# Mutating an antibody Fv against HlyU

The target is the transcriptional activator HlyU from a Gammaproteobacteria bacterium.

Target sequence: MSFLKNLFGSGRAKVNKKEAVTYKGFAIQPCPKNVAHGWTTEAVITFERDGQTQTHRFIRADISFSREDAVDLTLNKVQTMIDSMGEKSFRD

Starting Fv, numbered sequentially along each chain: VH: QVQLVQSGAEVKKPGSSVKVSCKASGYTFINYYINWVRQAPGQGLEWMGRIFPYRGAADYNGKFKGRVTITADKSTSTAYMELSSLRSEDTAVYYCARPGDDSPALAYWGQGTLVTVSS VL: DIVMTQTPLSLPVTPGEPASISCRSSKSIVNYLGGNELYWYLQKPGQSPQLLIYQISNRASGVPDRFSGSGSGTDFTLKISRVEAEDVGVYYCAQSSGPSHTFGGGTKVEIK

All structures and binding outcomes here come from computation, not measurement.

1. The first variant changes heavy-chain D to Q at position 102, in CDR-H3, where the aspartate only grazes target R60. With this mutation, the complex is predicted to hold about as before. Glutamine grazes the same residue, suggesting that the charge matters little in this pose. The starting design remains the incumbent, the best so far and the basis for the next variant.

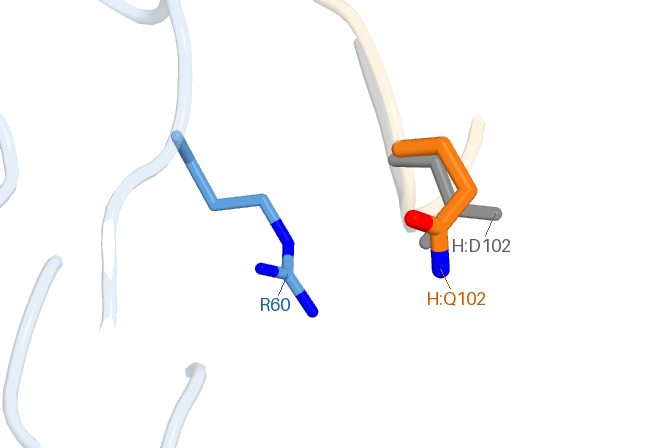
Heavy-chain D to Q at position 102 near target R60, with the old side chain gray, the new one orange and target residues blue. Dashes in these pictures mark polar contacts in a single prediction; a bond that most other predictions lack is treated as absent in the text.

2. This variant combines heavy-chain Y to N at position 33 with light-chain Y to N at position 32. The heavy-chain tyrosine rests on target L73; the light-chain one lies against target V35, T40 and I63 and hydrogen-bonds to the R60 backbone. Following these mutations, predicted binding is greatly reduced. No reliable pose emerges, so lost aromatic packing is only a plausible explanation.

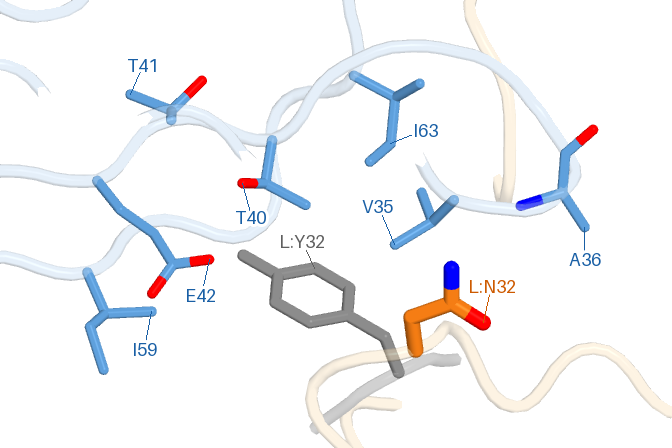
Light-chain Y to N at position 32, overlaid on the incumbent's pose, with target V35, T40 and I63.

3. Heavy-chain P to K at position 104 replaces a CDR-H3 proline that sits against target A61 and D62. With lysine, the binder is expected to grip far worse. It touches the same residues, so the contacts do not explain the drop.

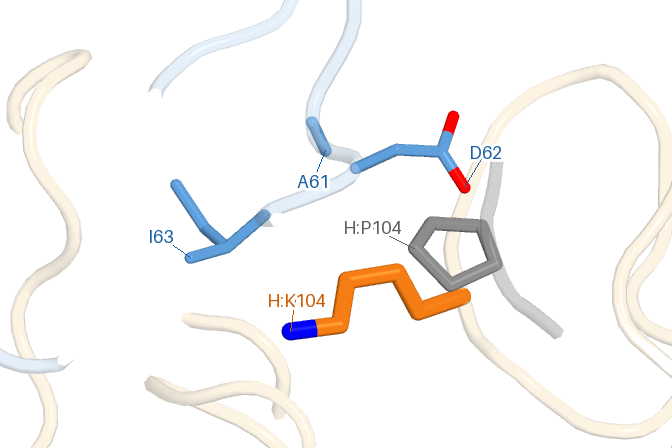
Heavy-chain P to K at position 104, with target A61, D62 and I63.

4. The heavy chain takes N to H at position 31 and R to Y at position 55. The asparagine hydrogen-bonds to target N76, while the arginine touches target E68 and forms salt bridges with D69 and D72. Owing to this pair, the modelled complex weakens sharply. Its pose is uncertain, but removing a positive charge from beside an acidic helix is a likely cost.

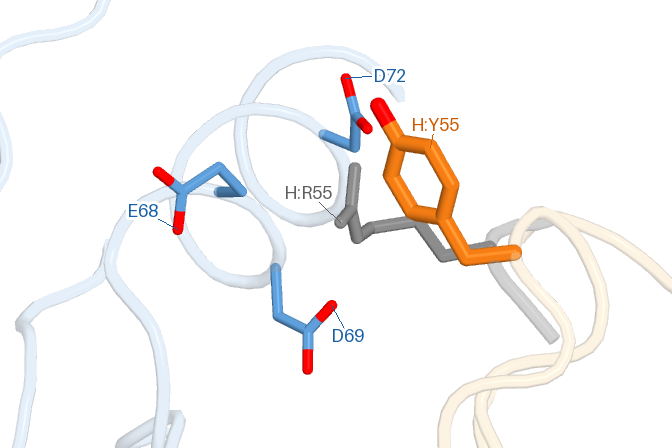
Heavy-chain R to Y at position 55, overlaid on the incumbent's pose, with target E68, D69 and D72.

5. The light chain takes Y to L at position 32 and P to F at position 99. The tyrosine covers target V35, T40 and I63, and the CDR-L3 proline nestles against target H37, I63, S64 and F65. Following these mutations, computed binding is reduced. Leucine finds no stable contact and phenylalanine keeps only target F65, so lost packing at either site could be responsible.

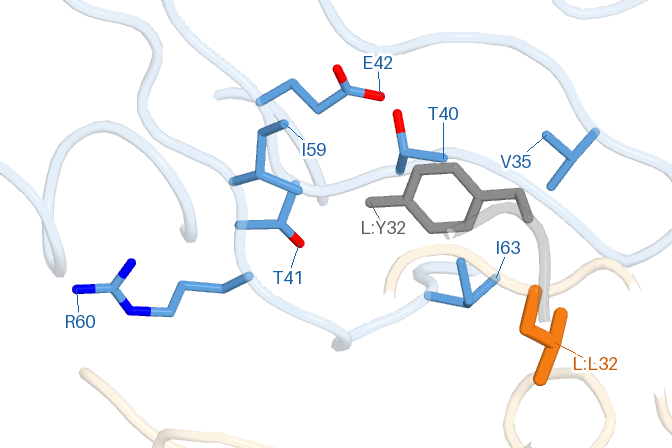
Light-chain Y to L at position 32, with target V35, T40, R60 and I63.

6. Heavy-chain P to V at position 99 accompanies light-chain S to L at position 97. The proline has no lasting target contact, and the serine skims target H37 and I63. With both mutations, the binder is predicted to grip worse. Valine makes no lasting contact either, while leucine settles against target H37. Heavy-chain P104 loses target D62 and light-chain E37 loses target A61, which may outweigh hydrogen bonds gained elsewhere.

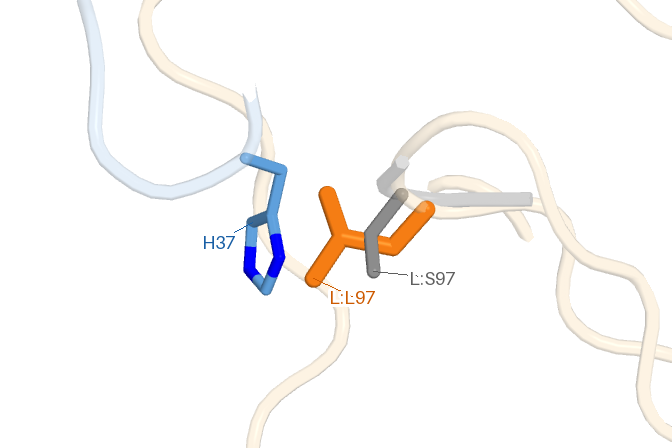
Light-chain S to L at position 97, with target H37.

7. Light-chain Y to I at position 32 replaces the CDR-L1 ring lying against target V35, T40 and I63. Owing to this mutation alone, the complex is predicted to weaken greatly. Isoleucine retains only target V35, and the hydrogen bond to the R60 backbone disappears. Hydrophobicity alone seems a poor substitute for tyrosine's reach and polar tip.

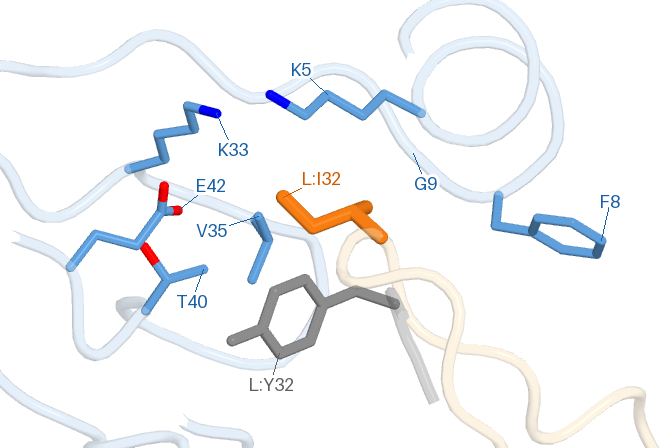
Light-chain Y to I at position 32, with target K33, V35, T40 and E42.

8. The light chain takes Y to V at position 32 and G to R at position 98. The tyrosine spans target V35, T40 and I63, while the glycine brushes target H37 and I63. Following these mutations, modelled binding is reduced. Valine keeps only target V35; arginine hydrogen-bonds to target H37, which light-chain P99 no longer touches. The new contacts apparently cannot repay those lost.

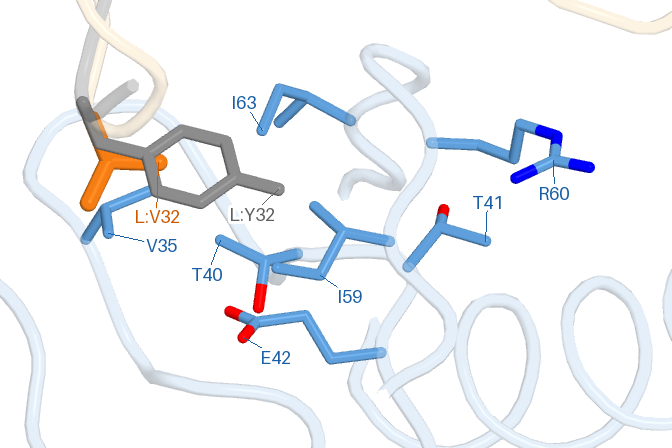
Light-chain Y to V at position 32, with target V35, T40, R60 and I63.

9. The heavy chain takes R to K at position 55 and S to R at position 103. The original arginine bridges target D69 and D72, and the serine grazes target D62. With this pair, the binder is expected to grip far worse. Lysine pairs only with target D72, and the new arginine merely brushes target A61. Arginine's broad guanidinium group may span the acidic patch better than lysine's amine, though neither mutation is tested alone.

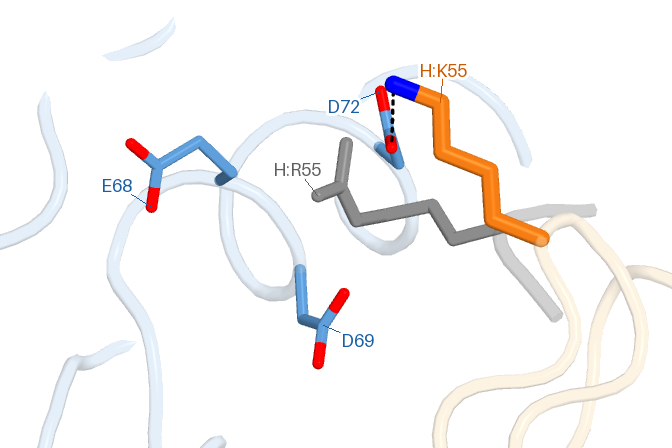
Heavy-chain R to K at position 55, with target E68, D69 and D72.

10. Heavy-chain P to L at position 99 replaces the CDR-H3 proline that lacks a stable target contact. Owing to this mutation, the predicted complex strengthens, and the variant becomes the incumbent. Leucine reaches target D62, as valine did not in variant 6. Heavy-chain N31 also trades its hydrogen bond to target N76 for bonds to K77 and T80, so the benefit may involve a reseating of the interface as well as added reach.

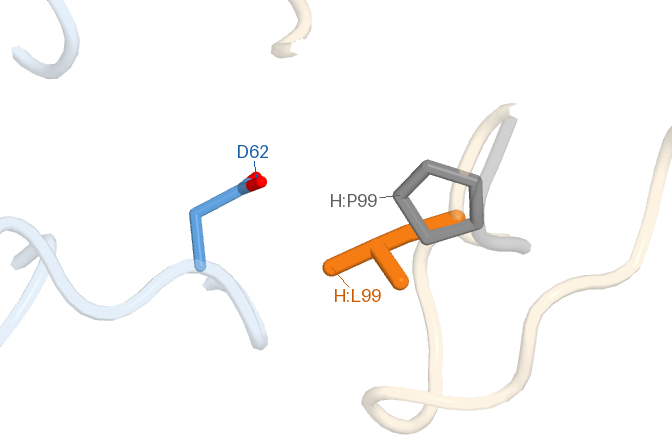
Heavy-chain P to L at position 99 near target D62, with the earlier binder overlaid on the new pose.

11. Heavy-chain F to V at position 52 replaces a CDR-H2 ring lying across target D69, D72 and L73. Following this mutation, predicted binding falls steeply. Valine only skims target L73, and heavy-chain R55 loses its packing against target D69. The ring probably both covers the helix and helps position that arginine.

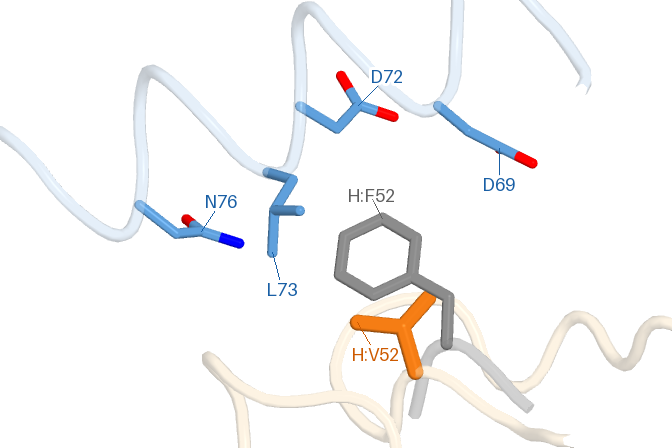
Heavy-chain F to V at position 52, with target D69, D72, L73 and N76.

12. The heavy chain takes D to F at position 101 and P to R at position 104. The aspartate lightly touches target R60, A61 and K77, and the proline now only grazes A61. With both mutations, the binder is predicted to grip better and becomes the incumbent. Phenylalanine just brushes target R60, whereas arginine lies against target A61 and I63 and hydrogen-bonds to the A61 backbone. Lysine made no such bond in variant 3, which might explain the contrast, but the background differs and neither mutation can take sole credit.

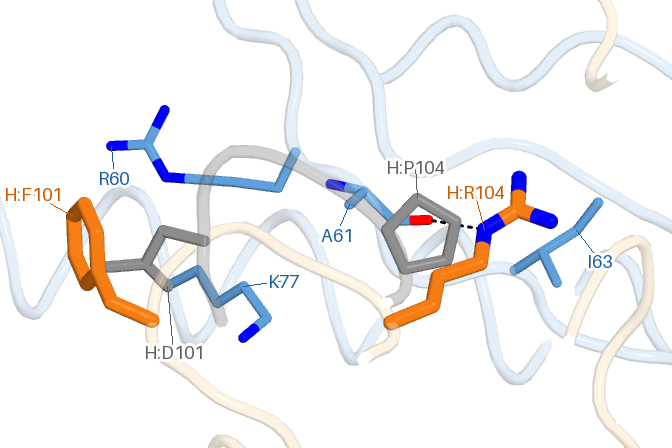
Heavy-chain D to F at position 101 and P to R at position 104, with target R60, A61, I63 and K77.

13. The light chain takes L to E at position 33 and P to S at position 99. The leucine now has no consistent target contact, while the proline meets target H37, I63, S64 and F65. After these mutations, the modelled complex holds about as before, and the incumbent stays. Glutamate finds no stable partner and serine only grazes target H37 and I63, suggesting that a small residue can stand in for this proline.

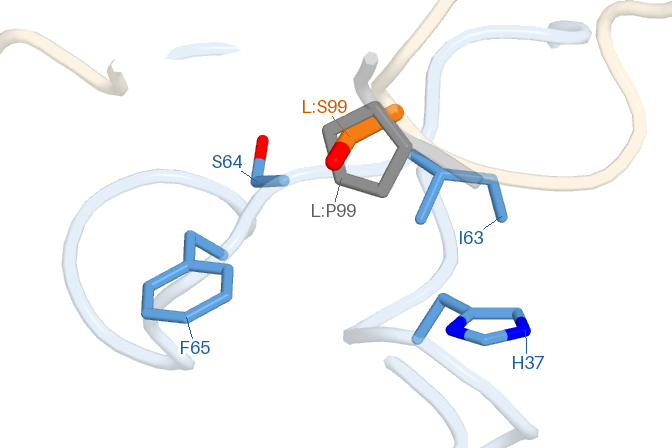
Light-chain P to S at position 99, with target H37, I63, S64 and F65.

14. The light chain takes Y to R at position 32 and L to N at position 33. The tyrosine now touches target V35 and T40 and hydrogen-bonds to E42; the leucine has no firm contact. Following these mutations, computed binding is essentially unaltered, and the incumbent stays. Arginine keeps only target V35, and asparagine makes no lasting contact. Isoleucine kept as much in variant 7, so contacts alone do not explain this tolerance; the remodelled CDR-H3 may make the tyrosine less necessary.

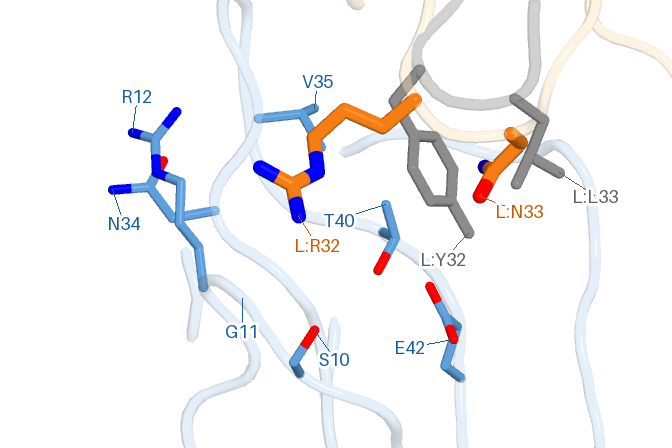
Light-chain Y to R at position 32 and L to N at position 33, with target V35, T40 and E42.

15. Heavy-chain Y to N at position 54 replaces a CDR-H2 ring resting on target D72 and N76. With asparagine, the binder is expected to grip far worse. It reaches only target D72, and heavy-chain I30 also loses its hold on target N76. Despite new hydrogen bonds elsewhere, the ring's coverage of the helix seems hard to replace.

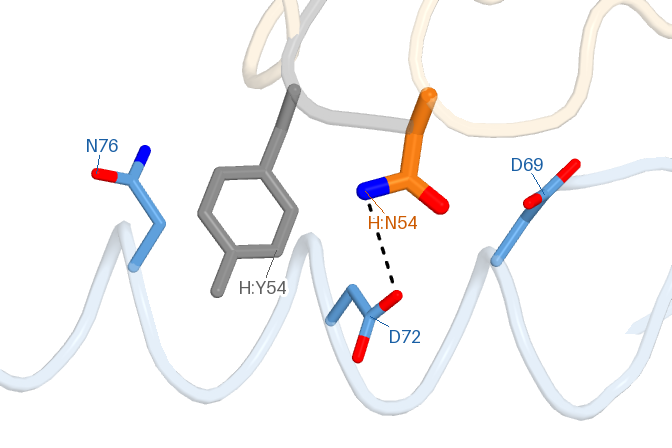
Heavy-chain Y to N at position 54, with target D69, D72 and N76.

16. Light-chain P to M at position 99 changes only the proline beside target H37, I63, S64 and F65. Owing to this mutation, the complex is predicted to weaken. Methionine touches just target F65, which heavy-chain D59 no longer contacts. Together with variants 5 and 13, this suggests that the site accommodates compact side chains better than large ones.

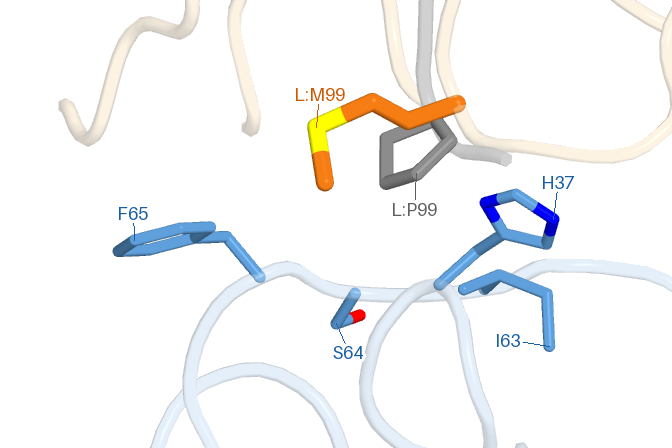
Light-chain P to M at position 99, with target H37, I63, S64 and F65.

17. The heavy chain takes A to I at position 57 and D to Y at position 102. The alanine grazes target D69, while the aspartate now lies against target R60 and hydrogen-bonds to the A61 backbone. Following these mutations, predicted binding is reduced. Isoleucine still only grazes target D69, and tyrosine merely brushes target A61. Losing the aspartate's contacts is a plausible cause, though the mutations are not tested separately.

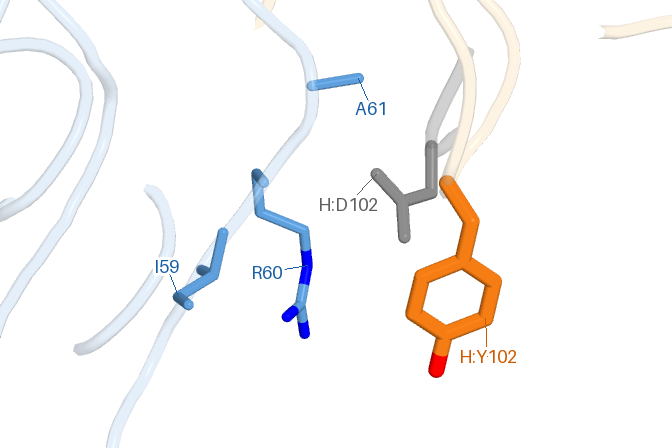
Heavy-chain D to Y at position 102, with target I59, R60 and A61.

The best design overall is variant 12, which carries heavy-chain P to L at position 99, D to F at position 101 and P to R at position 104. It is predicted to bind far better than the start, with a confidently modelled interface.

Final sequence: VH: QVQLVQSGAEVKKPGSSVKVSCKASGYTFINYYINWVRQAPGQGLEWMGRIFPYRGAADYNGKFKGRVTITADKSTSTAYMELSSLRSEDTAVYYCARLGFDSRALAYWGQGTLVTVSS VL: DIVMTQTPLSLPVTPGEPASISCRSSKSIVNYLGGNELYWYLQKPGQSPQLLIYQISNRASGVPDRFSGSGSGTDFTLKISRVEAEDVGVYYCAQSSGPSHTFGGGTKVEIK

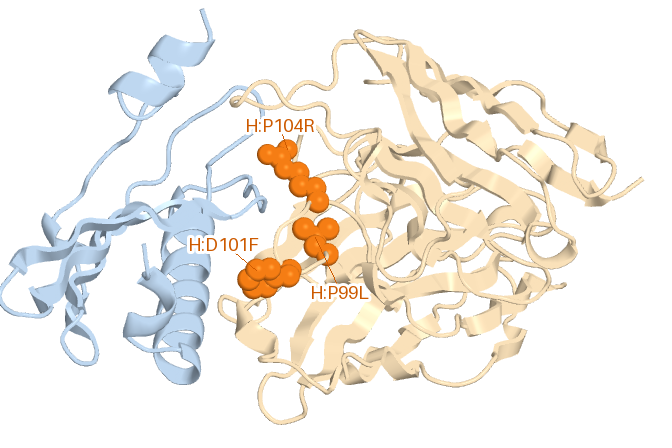
The final complex, with the target pale blue, the binder pale orange and side chains that differ from the start as orange spheres.

Against HlyU, the predictions favor aromatic cover and positive charge along the target helix from E68 to T80. Heavy-chain Y33, F52 and Y54 supply the rings, heavy-chain R55 pairs with target D69 and D72, and heavy-chain I30 and N31 hydrogen-bond farther along. Around target R60 to I63, they favor a heavy-chain loop with L99 and the F101 and R104 pair, in which D102 and R104 offer polar groups to the target backbone.

On the light chain, the predictions favor a compact residue at position 99 and tyrosine at position 32, although arginine appears tolerated there in the final background. The changes they discourage are shrinking the CDR-H2 rings, putting aliphatic residues at light-chain position 32, adding bulk at light-chain position 99 and, on the evidence of paired mutations only, replacing heavy-chain R55.